Substitutions in an antibody against a plasmid stabilization system protein

The target is a plasmid stabilization system protein from Flavobacteriales, possibly a single domain of it. The site is mostly helical, with an adjoining strand and loop.

Target sequence: MIYNLIIRDKAVFEIEDAFEFYESKTKGLGSRFLKIVHLYLYKIRKNPGYFPLKKDKIREAYIRKFPFIILYEIFNNTIVVYAVFHTSRDPQKK

Starting antibody Fv: VH: QITLKESGPTLVKPTQTLTLTCTFSGFSLSTDGQRVSWIRQPPGKALEWLASILSSKRKSYNPSLKSRLTVTKDTSKNQVVLTMTNMDPVDTATYYCARSENFNLSYWGQGTLVTVSS VL: DIQMTQSPSSLSTSVGDRVTITCRASQDIYYVLAWYQQKPGKAPKLLIYDATNFESGVASRFSGSGSGTDFTFTISSLQPEDVATYFCQQRYIFLPTFGQGTKLEIK

In silico complex, binder last:
């Protein structure tokens, strides 16, 4: 069963900003970033419990090849993605 | 019940600027995850995405048309406005606004035909 | 841009027949594909999202399958009310593109 996926506006904004940043550096690099984000969102939808808990019910998925983390939580049949942020951010800062 | 309705001129002369208003009800664009998109369809042809605006005022534009497009919103009036400059007869199309949640275009306005001719 | 190519461009078949329409993406879009029905003179109607999931109120004769670059839309038993143009859409978060459409007619 594939879970419903909801991406909060903050996370959408963070993905778009990262896309624009990478695309401004090299044509096509933003597209590569989006491709890997989609891969991880697919993995999360298919097996939402795969990535480790960070705190309470919030899980972290570290994205390979790009220094970003996806924060999400599982609710019944729904996954809520709260943030997609750069790994240089302190984990204690949310 | 979610509804959207496009309004504006149905006839525009070449080089003029088109302004279309999408008035919607049953949802608020101030709510996280909501977005309104503008899509057009030339007669007998494929749909083409033009622009989107989110609750955060974040805007996205079709790259091939970006220099001609502006999208804005008035959350208090539940309105989104599209402006497209330098209209040409090839821009003749039915223009739709649609609401999406997580990128699925689930609710569409009825569309408004805009004809660009001399 | 991610180009979406549909096949066939038009199709004429009989009531009760199985209809298959394909959509190919120019790059891997995983499952992020939707199918729409558009009847003449009307706005598009979403039928299938995320390749396989039904929108509310969609008849069970409609289905979608595929992942990656190759996707299929199927009507298991064509009904007279299914005369429409069908098209796919990819949606990489915020960069949507649409297929050219498949015009479905009944013989």
């Amino acid at each position: 069963m594939i879970y419903n996926l909801i991406i909060r506006d903050k996370a959408v904004f963070e993905i778009e900003d990262a896309f624009e940043f990478y695309e401004s550096k090299t044509k096509g690099l933003g597209s590569r970033f989006l491709k890997i984000v989609h891969l991880y969102l697919y993995k999360i939808r298919k097996n939402p419990g795969y990535f480790p808990l960070k705190k309470d019910k919030i899980r972290e998925a570290y994205i390979r090849k790009f220094p970003f983390i996806i924060l999400y939580e599982i609710f019944n049949n729904t996954i809520v993605v709260y943030a997609v942020f750069h790994t240089s951010r302190d984990p204690q800062k949310k | 019940q979610i509804t959207l309705k496009e309004s504006g001129p149905t006839l525009v002369k070449p080089t003029q600027t088109l302004t279309l208003t999408c008035t919607f009800s049953g949802f608020s664009l101030s709510t996280d995850g909501q977005r309104v998109s503008w899509i057009r369809q030339p007669p007998g042809k494929a749909l083409e995405w033009l622009a989107s605006i989110l609750s955060s005022k974040r805007k996205s534009y079709n790259p091939s048309l970006k220099s001609r497009l502006t999208v804005t919103k008035d959350t208090s009036k539940n309105q989104v406005v599209l402006t497209m400059t330098n209209m040409d007869p090839v821009d003749t199309a039915t223009y739709y606004c649609a609401r999406s949640e997580n990128f699925n275009l689930s609710y569409w306005g009825q569309g408004t035909l805009v004809t660009v001719s001399s | 841009d991610i180009q979406m190519t549909q096949s066939p461009s038009s199709l004429s078949t009989s009531v009760g027949d199985r209809v298959t329409i394909t959509c190919r993406a120019s790059q891997d879009i995983y499952y992020v594909l939707a199918w729409y029905q558009q009847k003449p003179g009307k706005a598009p109607k979403l039928l299938i999202y995320d390749a396989t999931n039904f929108e509310s109120g969609v008849a069970s004769r409609f289905s979608g399958s595929g992942s990656g670059t190759d996707f299929t839309f199927t009507i298991s038993s064509l009904q007279p009310e299914d005369v429409a143009t069908y098209f796919c859409q990819q949606r990489y978060i915020f960069l949507p593109t649409f297929g050219q459409g498949t015009k479905l007619e009944i013989k």

On the target, the strand N4 to I7 leads through R8 into helical surface spanning D9 to E20 and L34 to R45. Antibody residues are marked heavy or light, and numbering is sequential along each chain. Every structure and outcome here is computed, and none is measured.

The light Y31->L/Y49->W variant is predicted to bind about as well as the starting design. Light L31 gives up the tyrosine's contacts with target Y42 and R45, while light W49, in the framework, reaches R45. Loss and gain may cancel, and the start remains the running best.

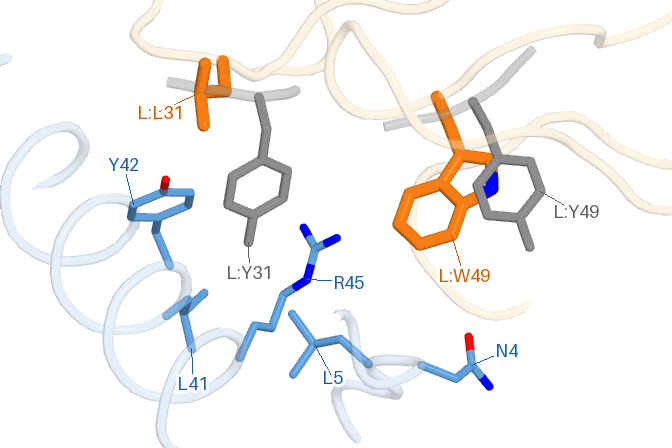
Light Y31->L/Y49->W near target Y42 and R45, with old side chains gray, new ones orange and target residues blue. Throughout, dashed lines are the polar contacts of just the one model drawn; some don't hold up in repeat predictions, and the text doesn't count them.

Predicted affinity falls after heavy R58->I/N102->R. Heavy R58 ordinarily forms salt bridges with target E16, D17 and E20, and heavy N102 hydrogen-bonds to the target strand's backbone. The variant cannot be placed reliably, so what the replacements do is unknown.

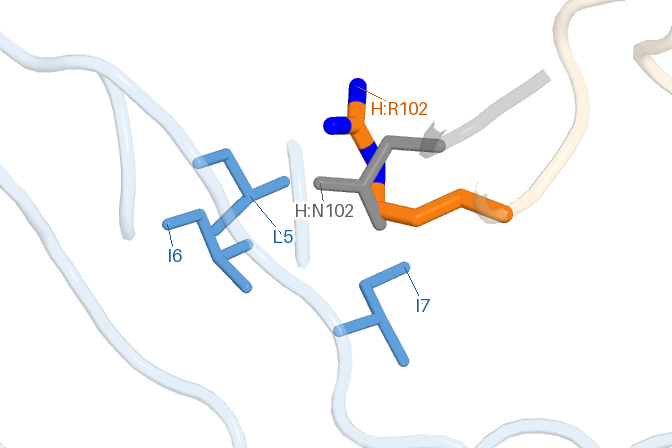
Heavy N102->R beside target L5, I6 and I7.

If heavy R58->L/light F94->Y is introduced, binding is expected to weaken. Leucine removes the arginine's charge, and tyrosine adds a hydroxyl to a ring lying against target I15, E16, F19 and L34. The modelled complex is too uncertain to explain the loss, and the start is kept.

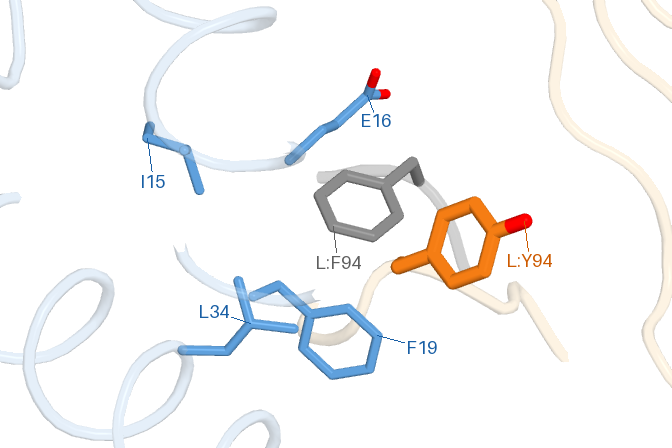
Light F94->Y, overlaid on the earlier pose, near target I15, E16, F19 and L34.

Between the running best and light V32->W/Y92->F, the better predicted binder is the variant. In CDR-L1, light V32 meets only target H38, whereas tryptophan also reaches L41 and Y42. Light F92 keeps the tyrosine's contacts with target L34 and H38. The tryptophan's broad ring plausibly buries more surface, though its effect is not isolated. This design becomes the running best.

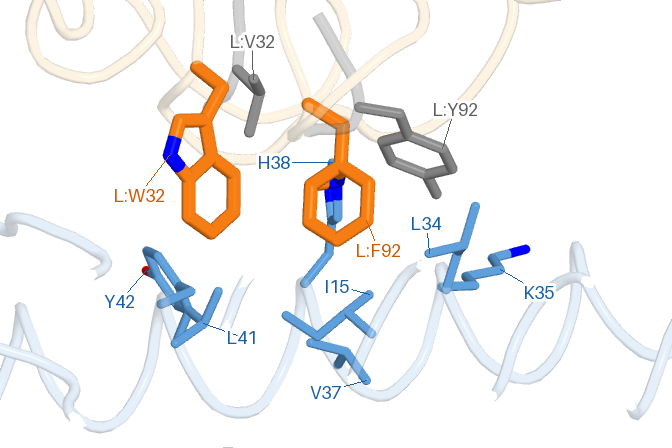
Light V32->W/Y92->F with target L34, H38, L41 and Y42.

Against this new running best, light I93->T/L95->P has a far looser predicted hold. Light I93, in CDR-L3, sits among target I7, V12 and I15, while light L95 has no lasting contact. No dependable pose emerges, but a polar threonine may suit that hydrophobic patch poorly, and proline may distort the loop.

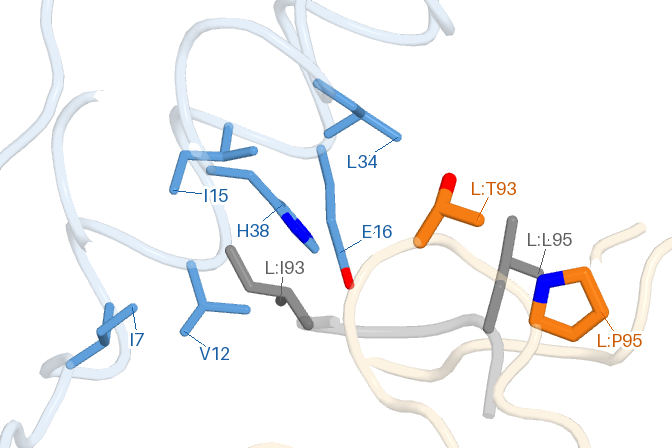
Light I93->T/L95->P, overlaid on the earlier pose, near target I7, V12 and I15.

The light Y30->S/F92->S variant is predicted to be less able to bind. Light Y30 covers target H38, L39 and Y42, and light F92 covers target L34 and H38. The serines only graze this helix, probably because they are too short to fill the space the rings leave.

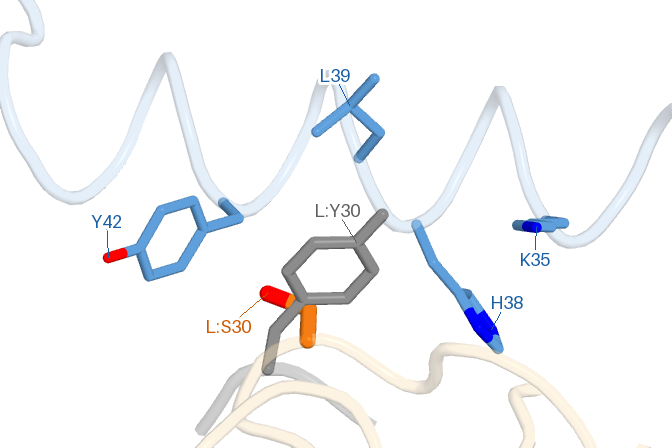
Light Y30->S beside target H38, L39 and Y42.

Computed affinity is reduced after heavy N102->W/light D50->M. In CDR-H3, heavy W102 trades a hydrogen bond to the backbone of target L5 for contact with I7, V12, I15 and L41, while light M50 meets target L5. The antibody shifts, and heavy R35 loses its salt bridge to target D9 while gaining one to E16. The added hydrophobic contact apparently does not repay the rearrangement.

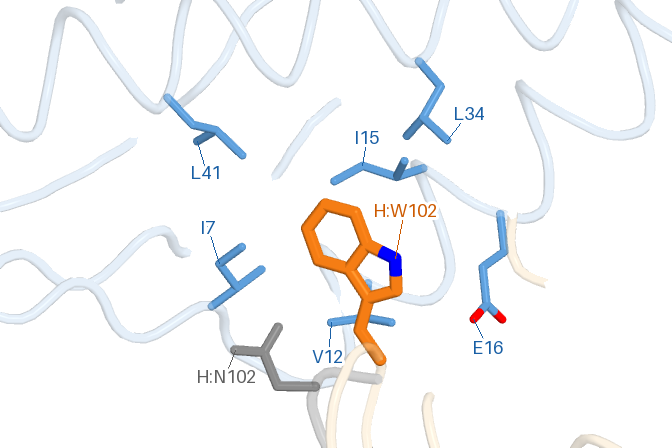
Heavy N102->W near target I7, V12, I15 and L41, with the old binder overlaid on the new pose.

With heavy R35->E/V36->A, binding is expected to weaken greatly. Heavy R35 pairs with target D9, whereas heavy V36 makes no steady contact. The variant's placement is uncertain, but a glutamate facing that aspartate would plausibly turn attraction into repulsion.

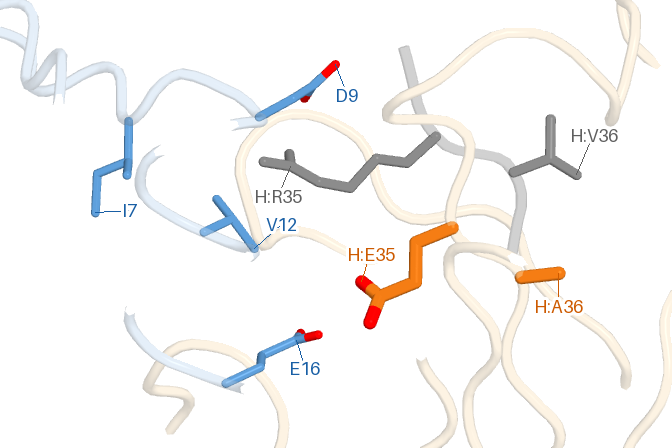
Heavy R35->E/V36->A near target D9, V12 and E16.

Prediction favors the running best over heavy G33->A/N102->H. The backbone hydrogen bond from heavy G33 to target D9 disappears, heavy H102 loses hold of the target strand, and heavy D32 no longer pairs with target R8. These polar contacts may need a geometry that the larger side chains disturb.

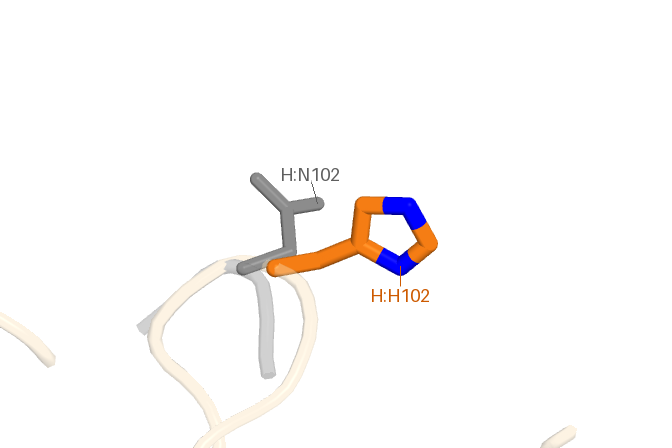
Heavy N102->H, with the old binder overlaid on the new pose and no target residue near enough to draw.

The modelled hold of heavy R58->W/light F94->Y is firmer than that of the running best. In CDR-H2, heavy W58 gives up salt bridges to target E16 and D17 but lies across D9, K10 and F13. Light Y94 retains its ring contacts and adds a hydrogen bond to target E20. The same tyrosine fares worse alongside heavy L58 in the starting design, so its partner or the background seems to matter. Both substitutions carry forward.

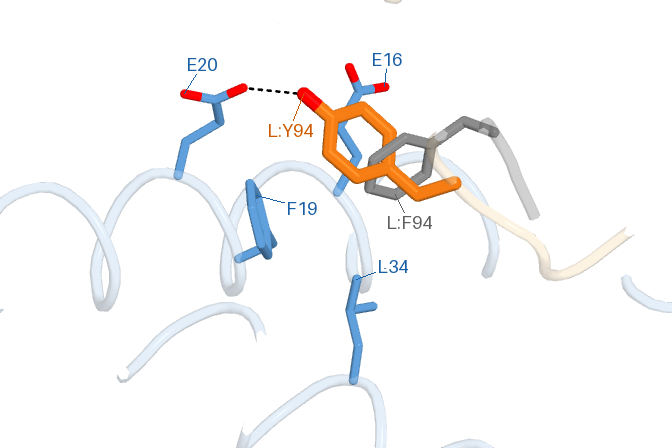
Light F94->Y with target E16, F19, E20 and L34.

Heavy D32->R/N102->Q is predicted to leave the antibody far less able to bind. Heavy D32, in CDR-H1, forms a salt bridge with target R8 and a hydrogen bond to the backbone of D9, while heavy N102 here only brushes the strand. Arginine could repel target R8, although there is no trustworthy pose to confirm it.

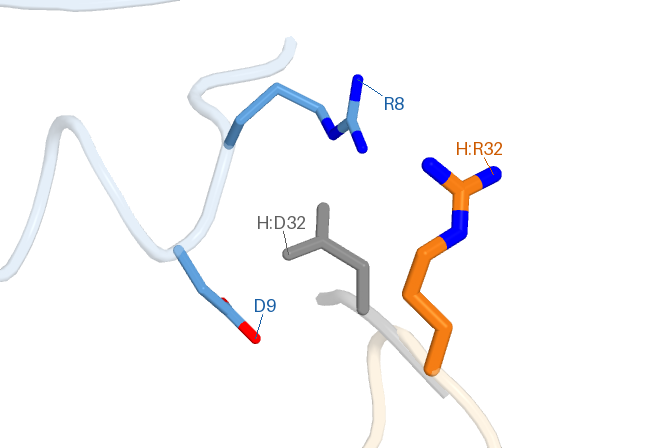
Heavy D32->R, overlaid on the earlier pose, beside target R8 and D9.

Predicted affinity drops sharply after heavy D32->Y/light Y31->M/light F92->E. Heavy Y32 replaces the salt bridge to target R8 with a hydrogen bond. Light M31 still touches target Y42 and R45 but loses the hydrogen bond to R45, and light E92 sets a charge against target H38. Since most contacts persist, the cost may lie in their changed chemistry.

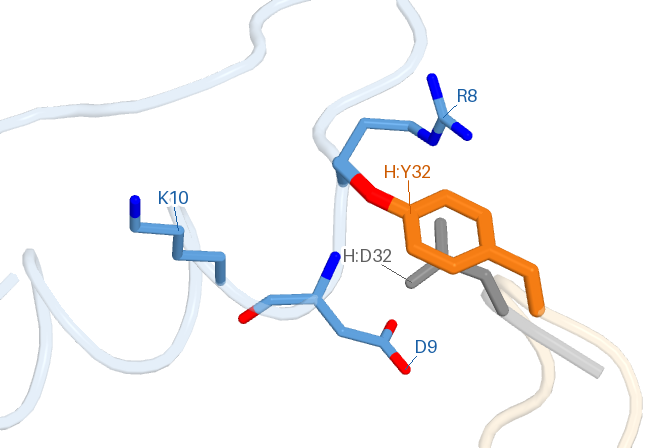
Heavy D32->Y beside target R8, D9 and K10.

If heavy D32->T/light P96->W is introduced, binding is expected to be much weaker. Heavy T32 touches target R8 without pairing with its charge. Light 96 makes no stable contact in either form, yet light W32 leaves target L41 and Y42, suggesting that the added bulk disturbs neighboring loops.

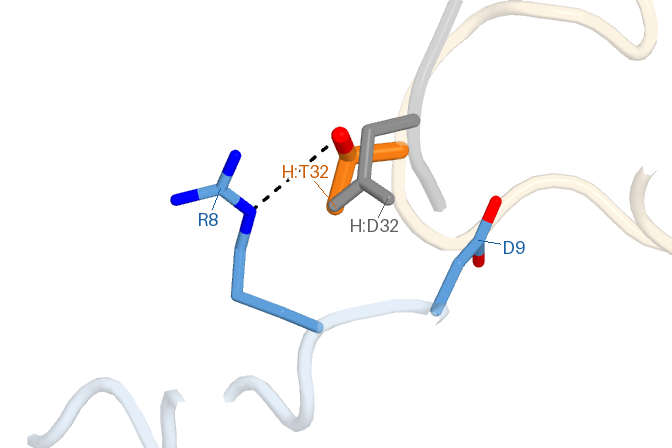
Heavy D32->T beside target R8 and D9.

The running best is a far better predicted binder than heavy D32->S/W58->G. Heavy S32 scarcely reaches target R8 and D9, and heavy G58 only skims target F13. New salt bridges elsewhere apparently cannot make up for the missing charge pair and ring.

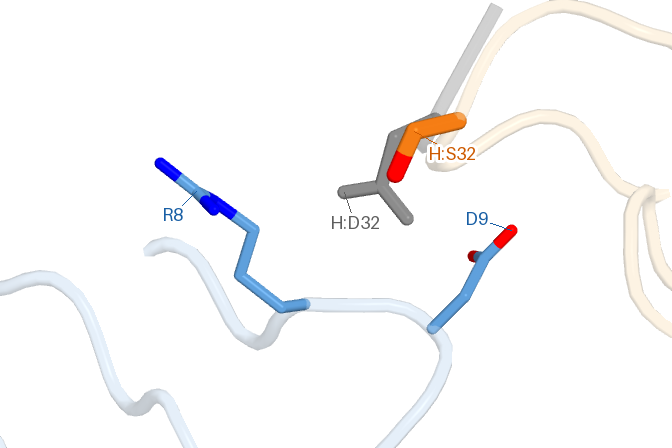
Heavy D32->S beside target R8 and D9.

Compared with the running best, heavy L54->F/light F92->V/light Y94->F has a firmer computed hold. Heavy F54 still rests on target D9 and V12, and light V92 on target H38. Light F94 keeps its ring contacts but loses the hydrogen bond to target E20. These contacts do not explain the gain. The variant becomes the running best.

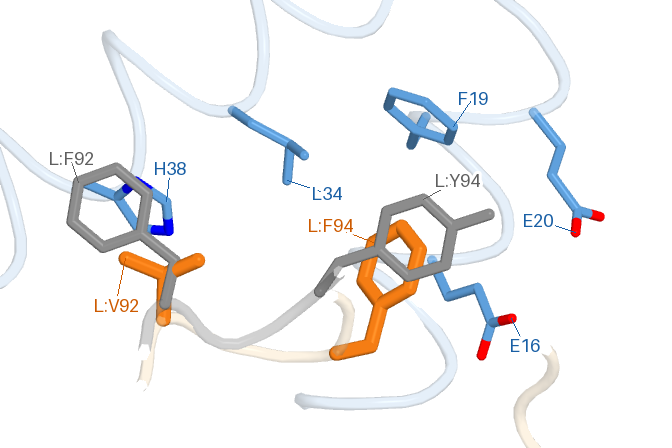
Light F92->V/Y94->F with target E16, F19, E20, L34 and H38.

The heavy W58->G/light W32->V variant is predicted to bind far less well. Heavy G58 loses target D9 and most of its contact with F13, and light V32 no longer holds target H38, L41 or Y42. This fits a need for broad side chains, though their shares cannot be separated.

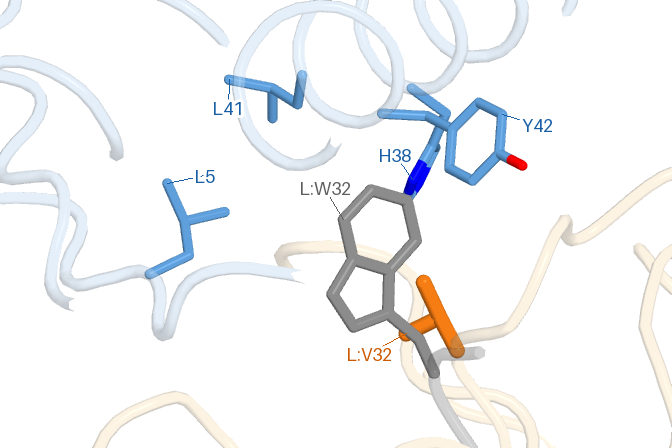
Light W32->V near target H38, L41 and Y42.

Modelled affinity declines after heavy D32->R/S56->T. Heavy T56 gains a hydrogen bond to target D9, but heavy R32 puts a positive charge beside target R8 in place of a salt bridge. That reversal probably outweighs the new bond, and the running best stands.

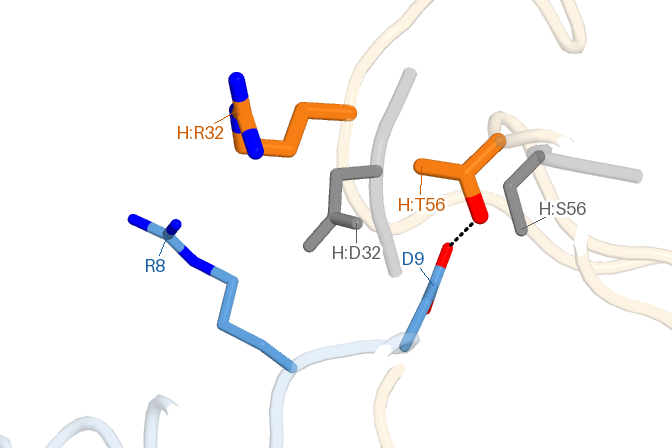
Heavy D32->R/S56->T beside target R8 and D9.

The best design overall carries heavy L54->F/R58->W and light V32->W/Y92->V, with light 94 back at phenylalanine. It is predicted to bind far better than the start, with moderate confidence in its modelled interface.

Final sequence: VH: QITLKESGPTLVKPTQTLTLTCTFSGFSLSTDGQRVSWIRQPPGKALEWLASIFSSKWKSYNPSLKSRLTVTKDTSKNQVVLTMTNMDPVDTATYYCARSENFNLSYWGQGTLVTVSS VL: DIQMTQSPSSLSTSVGDRVTITCRASQDIYYWLAWYQQKPGKAPKLLIYDATNFESGVASRFSGSGSGTDFTFTISSLQPEDVATYFCQQRVIFLPTFGQGTKLEIK

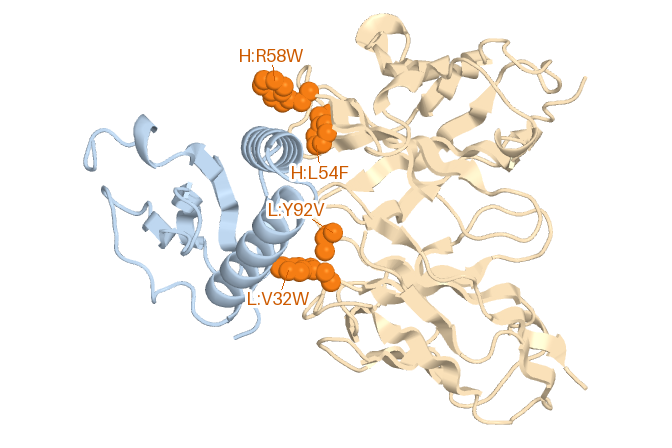
The final complex, with the target pale blue, the binder pale orange and side chains that differ from the start as orange spheres.

The predictions favor broad aromatic side chains on this target's helices: light Y30, Y31 and W32 along target H38 to R45, and heavy W58 over target F13. They also favor hydrophobic light I93 and heavy F54 and F103 around target V12, and a ring at light 94 against target F19 and L34. Valine appears sufficient at light 92.

At the polar edge, they favor acidic heavy D32 for target R8, basic heavy R35 for target D9, glycine at heavy 33, and the small amide of heavy N102 for the strand's backbone. They disfavor reversing those charges, enlarging heavy 102, shrinking the tryptophans, and putting polar side chains at light 92 or 93. Because every design changes several residues together, each preference for a single position remains an inference.